# Designing an antibody Fv against a Bosea protein

An arginine in a loop, set among helices rich in arginine and histidine, marks this binding site. The target is an RNA polymerase alpha subunit C-terminal domain-containing protein from Bosea, possibly just one domain of it.

Target sequence: MPHRLPRVARNVLLHGRYAHVGGRSLKQRGQKLSEIAAAYSLGELLEEPGIGLTRAREIEAWLNLQGLGLRPAVPIAMTASAPANLGG

Starting Fv: VH: EVQLVESGGGLVQPGGSLRLSCAASGFTFSYYVMNWVRQAPGKGLEWVSYIFKSGGTAYYADSVKGRFTISRDNAKNSLYLQMNSLRAEDTAVYYCARLNSGGTDGYDYEGFDYWGQGTLVTVSS VL: DIVMTQSPLSLPVTPGEPASISCRSSQSVEDSFGDNYLDWYLQKPGQSPQLLIYLASNRASGVPDRFSGSGSGTDFTLKISRVEAEDVGVYYCMQKLDDPTFGQGTRLEIK

Predicted complex (target, then binder):
């Protein structure tokens, strides 16, 4: 049972790049941590302050136990067909 | 050292507009959720708005929704509040506040750990 | 909105004596992980607010140990073990489980 994510990982999900996926309030986001986590790719998790590879794999394993996973890397076919979307 | 400096306050007539700015320094601005909190003269504190790190999602207090727009420019370390359709009840000192979520240096959600000195907005006929 | 109610609203204190401020929320500010999303802020005269206590009981960096926070769920207390002249100001509790909301403030004064 993994049960619980470590506090550092929870705080990153509650306040990070995809926190809005869980909703407006901390209460709503706390009830949707798996949806928030599943919005990340591995690379995006590694960009979050306080998340190194060990923490990122921990989040992935926690999702996997729930039948979920991180967002997969962009397929090579999609990368080849969408290079023009690299602007910011 | 962490600094937040608000500017853009002033006197404006009801129905008018102002744009507030908050210049941030001494920390990696893009790592933090940013907020506006206001205080009417002689009154308590009222949260106004916050914006997530990327600037793509923001939320507002009901009292300002539809009239105020929070935005950020992470390349310029700056937070903004566009205030339209101003009313007398919007008269307040407006503070820029950093939300320390614990993901940068700590393990806990520390709340509003740094505040600017505020900028006064007066809405008066 | 979660309504935060402070008591007392005015607190005259003799220097060196303890002070206690109560904060009550209209609904629990404790999440499913047992964390209480309740902060205390001090606004000294003419200054911006400053964080004193976060998550009900943790002192922010640089805050003297005479300040302590306690409570859970809907009832919270800030205590100052020995009030000093520099502690004068308005104390606000704030919940951050939902959109942030502040108590009305407690003005601490030296009598």
């Amino acid at each position: 049972m993994p049960h619980r994510l470590p506090r550092v990982a929870r705080n990153v999900l509650l306040h990070g790049r995809y926190a809005h996926v869980g909703g407006r309030s901390l209460k709503q986001r706390g009830q949707k941590l798996s949806e928030i986590a599943a919005a990340y790719s591995l690379g995006e998790l590694l960009e979050e302050p306080g998340i190194g590879l060990t923490r990122a794999r921990e989040i992935e394993a926690w999702l996997n136990l729930q039948g979920l996973g991180l967002r997969p890397a962009v397929p090579i076919a999609m990368t080849a067909s969408a290079p023009a979307n690299l602007g910011g | 050292e962490v600094q937040l400096v608000e500017s853009g306050g002033g006197l404006v007539q009801p129905g008018g507009s102002l744009r507030l700015s908050c210049a941030a320094s001494g920390f990696t601005f893009s790592y933090y959720v940013m907020n506006w909190v206001r205080q009417a003269p002689g009154k308590g504190l009222e949260w106004v708005s916050y914006i997530f790190k990327s600037g793509g999602t923001a939320y507002y207090a009901d009292s300002v929704k539809g009239r105020f727009t929070i935005s950020r420019d992470n390349a310029k370390n700056s937070l903004y509040l566009q205030m339209n359709s101003l009313r007398a009840e919007d008269t307040a000192v407006y503070y820029c506040a950093r939300l320390n979520s614990g993901g940068t240096d700590g393990y806990d959600y520390e709340g509003f750990d740094y505040w600017g000195q505020g900028t006064l907005v007066t809405v008066s006929s | 909105d979660i309504v935060m109610t402070q008591s007392p609203l005015s607190l005259p204190v003799t220097p060196g004596e303890p002070a206690s401020i109560s904060c009550r929320s209209s609904q629990s500010v404790e999440d499913s992980f047992g964390d209480n999303y309740l902060d205390w802020y001090l606004q000294k005269p003419g200054q911006s607010p400053q964080l004193l206590i976060y998550l009900a009981s943790n002192r922010a960096s640089g805050v003297p140990d005479r300040f302590s926070g306690s409570g859970s769920g809907t009832d919270f207390t800030l205590k100052i073990s020995r009030v000093e002249a520099e502690d004068v100001g308005v104390y606000y509790c704030m919940q951050k489980l939902d959109d942030p909301t502040f108590g009305q403030g407690t003005r601490l004064e030296i009598k």

Every structure and effect described here comes from computational prediction of the interface, not from measurement. Binder residues are labelled heavy or light and numbered sequentially along each chain; all others belong to the target.

The loop arginine, R24, meets heavy Y59, light D99 and the backbone of heavy Y60. CDR-H3 lies along target R7, V8, N11 and H15, while the light chain reaches R10, L26 and K27. Each mutant is built from the current lead, initially the starting Fv.

## Mutant 1

The binder with heavy K53D, Y59G and G103N is predicted to underperform the current lead by a wide margin. The complex cannot be placed reliably, so its contacts are unknown. Plausibly, aspartate repels target E48, formerly the salt-bridge partner of heavy K53, while glycine leaves target R24 without its neighbouring ring. The changes cannot be judged separately.

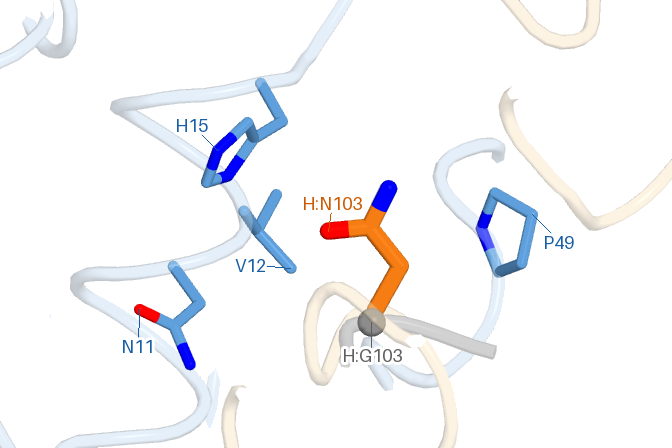
Heavy G103N near target N11, V12, H15 and P49, with the old side chain gray, the new one orange and target residues blue. The close-ups each come from a single predicted structure, whose polar contacts are dashed; the text counts only contacts that most of the models share.

## Mutant 2

Predicted affinity following heavy G103A is maintained. The CDR-H3 glycine only grazes target V12, P49 and G50, whereas alanine's methyl group rests against V12. Elsewhere, heavy Y50 loses its hydrogen bond to target R29, perhaps cancelling a small gain. The lead is unchanged.

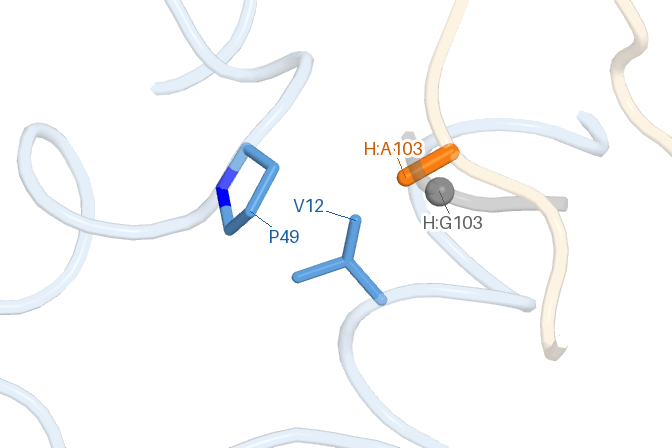
Heavy G103A with target V12 and P49.

## Mutant 3

Against the target, the heavy Y109D form is predicted to perform better than the current lead. The CDR-H3 tyrosine lies against target H15 and L26; aspartate instead forms a hydrogen bond to H15. A small carboxylate probably suits both the histidine and the generally basic surroundings. This mutant becomes the lead.

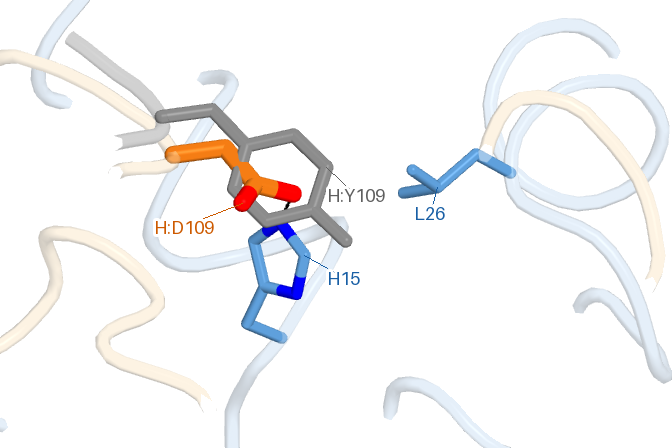
Heavy Y109D with target H15 and L26.

## Mutant 4

Introduced together, heavy Y59K and L99Y give a predicted affinity that is severely compromised, and no dependable model of the complex emerges. Lysine would put positive charge beside target R24, where the CDR-H2 tyrosine sits, and a bulky ring at heavy 99 might crowd the region near target H15. Either could be responsible, and neither is kept.

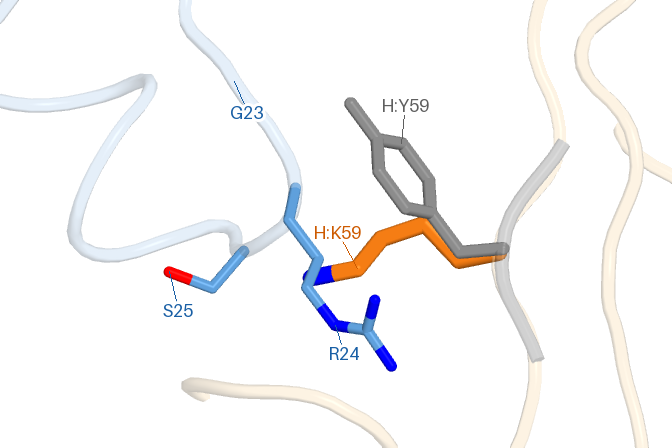
Heavy Y59K with target G23, R24 and S25, the mutant laid onto the earlier design's pose.

## Mutant 5

The binder with heavy Y31L and light L97Q underperforms the current lead in the prediction. In CDR-H1, leucine fails to hold the tyrosine's contact with target P49. In CDR-L3, glutamine still engages target K27 but loses the backbone hydrogen bond and packing with L26. A polar side chain may be a poor neighbour for that leucine. The pair is dropped.

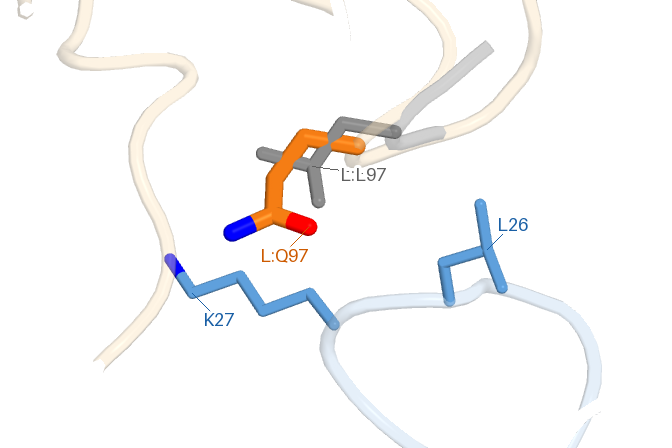
Light L97Q with target L26 and K27.

## Mutant 6

Computed affinity following heavy L99N and light D99Q decreases. The heavy change gives up only a marginal contact with target H15. The light glutamine stays against target R24 but, being neutral, cannot form the salt bridge, a likely cost. Heavy K53, Y60 and D109 also lose polar contacts with target E48, R24 and H15, respectively. The lead stands.

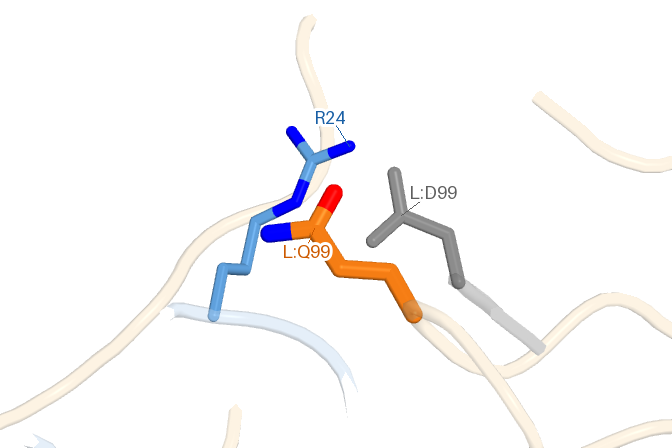
Light D99Q with target R24.

## Mutant 7

The form with heavy T104R and Y107T is expected to perform on a par with the current lead. Arginine trades threonine's contact with target P49 for a glancing one with G50. Heavy 107 bonds to target N11 through its backbone, which threonine supplies as readily as tyrosine, so the ring appears dispensable. Neither change is adopted.

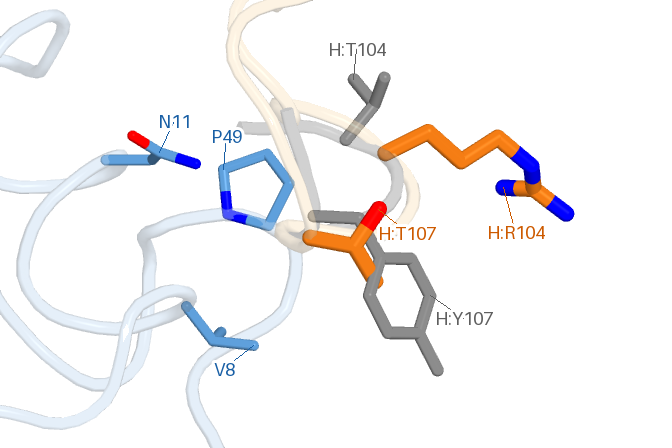
Heavy Y107T and T104R with target V8, N11 and P49.

## Mutant 8

Introduced into the binder, heavy Y31F, heavy D109E and light Y37R give a predicted affinity that is compromised. Phenylalanine still meets target P49, glutamate still bonds to H15, and arginine still touches L26, although light L97 loses its packing there. The contacts explain little, but a new positive charge in CDR-L1 may be unwelcome on this basic surface. All are discarded.

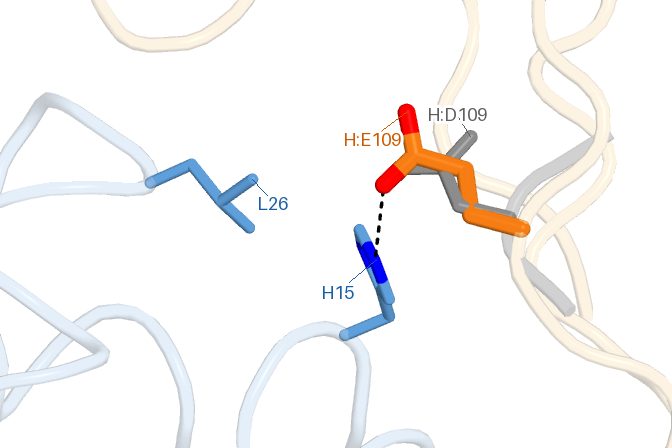
Heavy D109E with target H15 and L26.

## Mutant 9

The binder with heavy L99I and Y107F matches the current lead in the model. Isoleucine skims target H15 as leucine does, and phenylalanine keeps the backbone hydrogen bond to N11, so these conservative changes seem to alter little. Light L97 again loses its packing with target L26, here without evident cost. The lead stays.

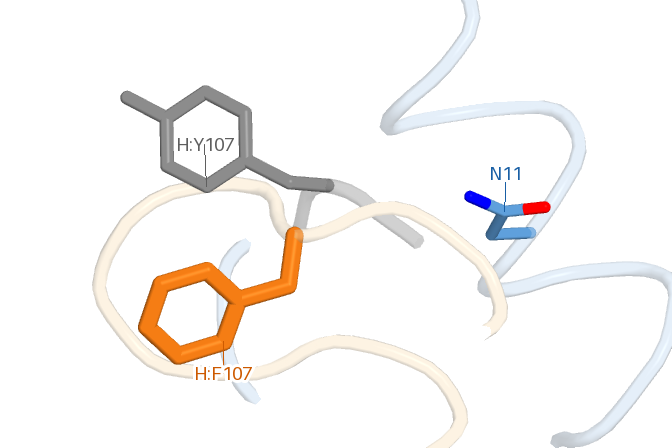
Heavy Y107F with target N11.

## Mutant 10

Predicted affinity following heavy G106Q and light L97A decreases. Heavy 106 has no lasting target contact either way. Alanine retains the backbone bonds to target L26 and K27 and adds one to S25, but no longer packs with L26. Despite gains elsewhere, CDR-H3 loses polar contacts with target R7, N11 and H15, perhaps because replacing glycine reshapes the loop. The mutant is set aside.

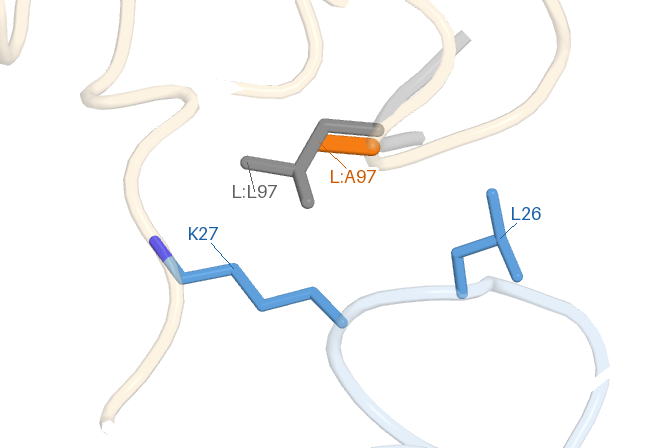
Light L97A with target L26 and K27.

## Mutant 11

The form with light L97I and D99E is predicted to perform far worse than the current lead. Isoleucine keeps the backbone bonds but loses packing with target L26; glutamate keeps the salt bridge to R24 but loses the close fit against it. These modest differences hardly explain so large a fall, though they suggest that CDR-L3 needs exact shape as well as chemistry. Neither is retained.

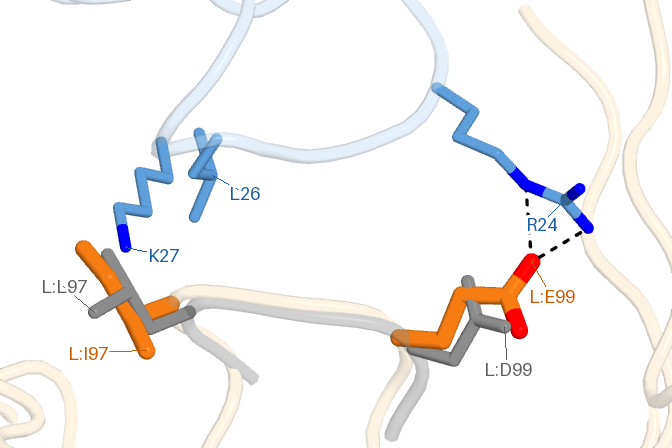
Light L97I and D99E with target R24, L26 and K27.

## Mutant 12

Together, heavy Y31D and Y59E give a computed affinity that is badly compromised. Aspartate stays against target P49, and glutamate even adds a salt bridge to R24, so the contacts offer no clear cause. One inference is that the tyrosine's broad face serves the arginine better than another carboxylate does, with light D99 already supplying that charge. The lead is unchanged.

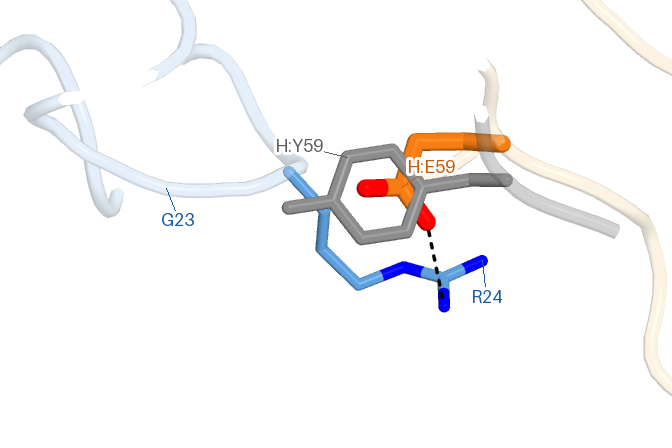
Heavy Y59E with target G23 and R24.

## Mutant 13

The binder with heavy G102L and Y107M is predicted to outbind the current lead. Leucine reaches target P49, where glycine has no stable contact. Methionine lies against target R7 and V8, and the backbone hydrogen bond to N11 now comes from heavy S101 instead of heavy 107. Added nonpolar contact probably helps, though the credit cannot be divided. Both changes enter the lead.

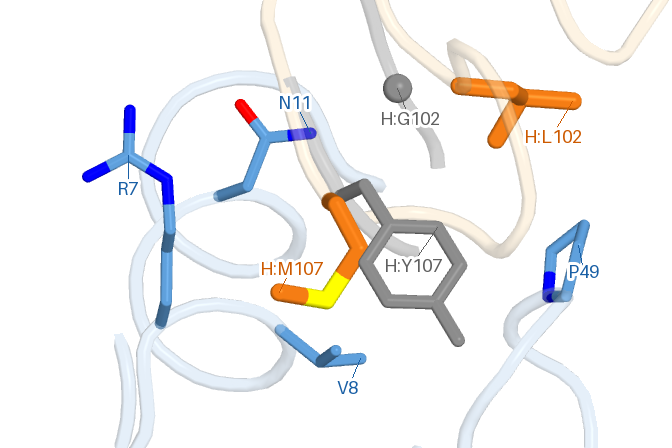
Heavy Y107M and G102L with target R7, V8, N11 and P49.

## Mutant 14

Modelled affinity following heavy Y31V and F52D is maintained. Valine lets go of target P49, and aspartate abandons the CDR-H2 ring's contacts with A19, H20 and R29. Heavy Y50 also loses its bond to the target R24 backbone. New packing of heavy L102 with target N11 and V12 may compensate, or these rings may contribute less than they appear to. The lead stands.

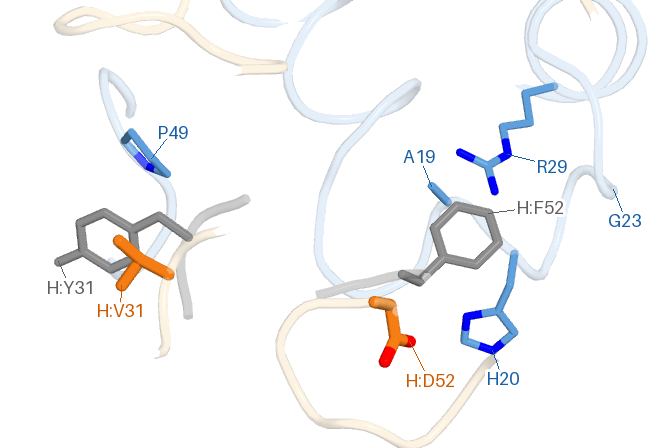
Heavy F52D and Y31V with target A19, H20, G23, R29 and P49.

## Mutant 15

The light D98G form performs on a par with the current lead in the prediction. Aspartate and glycine alike only brush target S25. Although it lies between light L97 and D99, this CDR-L3 side chain apparently contributes little. The change is not carried forward.

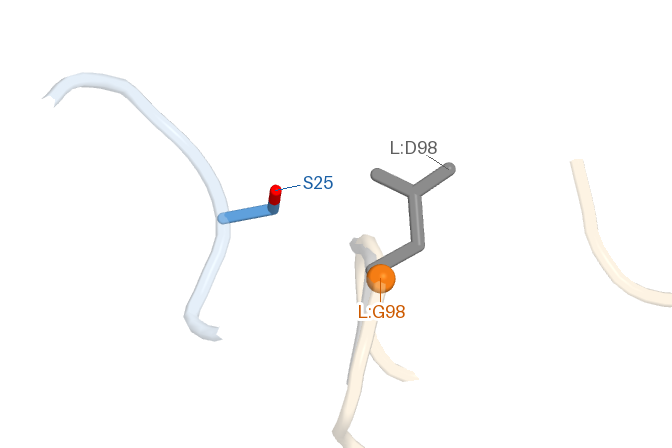
Light D98G with target S25.

## Mutant 16

Introduced into the binder, heavy S101A, heavy G106D and light F33Y give a predicted affinity that is improved. The CDR-L1 tyrosine keeps phenylalanine's contacts with target R10 and L33 and also reaches R4. Alanine stays against H15 but loses the backbone bond to N11, while aspartate holds no contact of its own.

Heavy E110 now forms a salt bridge with target R7 and a hydrogen bond to N11, as heavy M107 and D108 disengage. This rearrangement, the added negative charge or the tyrosine could each contribute. All three changes join the lead.

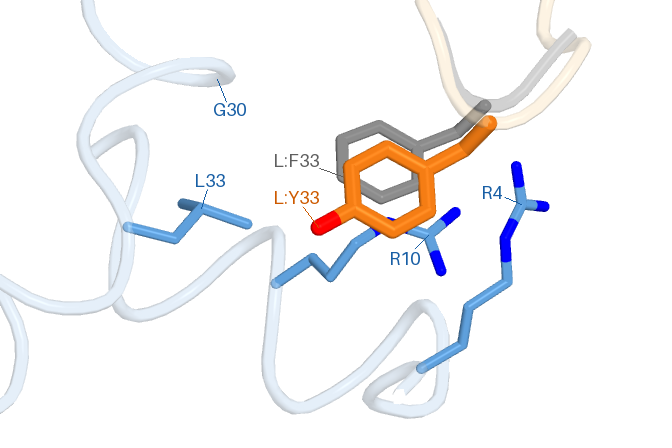
Light F33Y with target R4, R10, G30 and L33.

## Mutant 17

The binder with heavy Y59N and D106L is expected to underperform the current lead greatly. Asparagine still touches target R24, but offers it no ring. Leucine gains packing with V8 and G50 and a backbone bond to N11, yet heavy E110 loses R7 and N11, and heavy Y50 loses R29. The added contacts seem unable to repay these losses, and both changes are dropped.

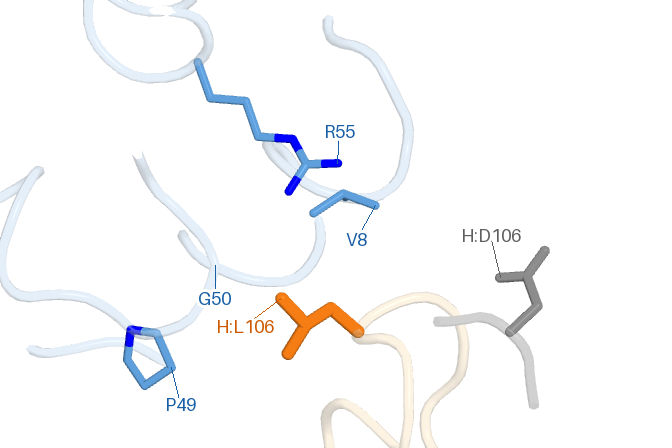
Heavy D106L with target V8, P49, G50 and R55, the old binder laid onto the new pose.

## Mutant 18

Predicted affinity following heavy G103R and light Y37F decreases. Arginine merely grazes target V8 and N11, and phenylalanine preserves the contact with L26. Light D31 gains a salt bridge to target R10, but heavy E110 loses its own to R7. The extra positive charge or the missing hydroxyl may be responsible. The lead is retained.

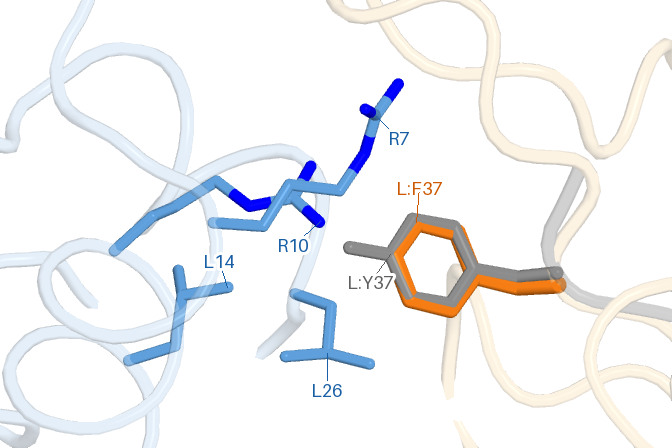
Light Y37F with target R7, R10, L14 and L26.

## What this target wants

The best design overall is mutant 16, carrying heavy S101A, G102L, G106D, Y107M and Y109D, and light F33Y. Its interface is modelled with confidence, and it is predicted to bind far better than the starting Fv.

Final Fv: VH: EVQLVESGGGLVQPGGSLRLSCAASGFTFSYYVMNWVRQAPGKGLEWVSYIFKSGGTAYYADSVKGRFTISRDNAKNSLYLQMNSLRAEDTAVYYCARLNALGTDDMDDEGFDYWGQGTLVTVSS VL: DIVMTQSPLSLPVTPGEPASISCRSSQSVEDSYGDNYLDWYLQKPGQSPQLLIYLASNRASGVPDRFSGSGSGTDFTLKISRVEAEDVGVYYCMQKLDDPTFGQGTRLEIK

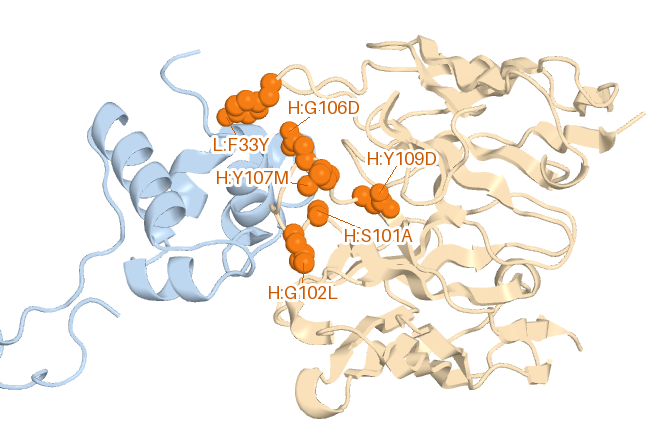
The whole final complex, with the target pale blue, the binder pale orange and side chains that differ from the start as orange spheres.

The predictions favor keeping tyrosine at heavy 59 and aspartate at light 99 around target R24, with leucine at light 97 and tyrosine at light 37 beside L26. Every mutant altering these positions fares worse, most consistently by a large margin at heavy 59, although each carries other changes too. In the final model, heavy Y50 also bonds to target R24 and R29, and heavy K53 pairs with E48.

Along the basic helix, the models favor carboxylates at heavy 110 and light 35, facing target R7 and R10, and an aromatic ring at light 33. Aspartate at heavy 109 is the only improvement traced to a single change, though its bond to H15 is not among the final model's main contacts. Heavy 31, 52 and 107 and light 98 appear more tolerant.

The predictions argue against adding positive charge close to the target's arginines, reshaping the CDR-L3 anchors even conservatively, or giving up the heavy 59 ring for an extra salt bridge.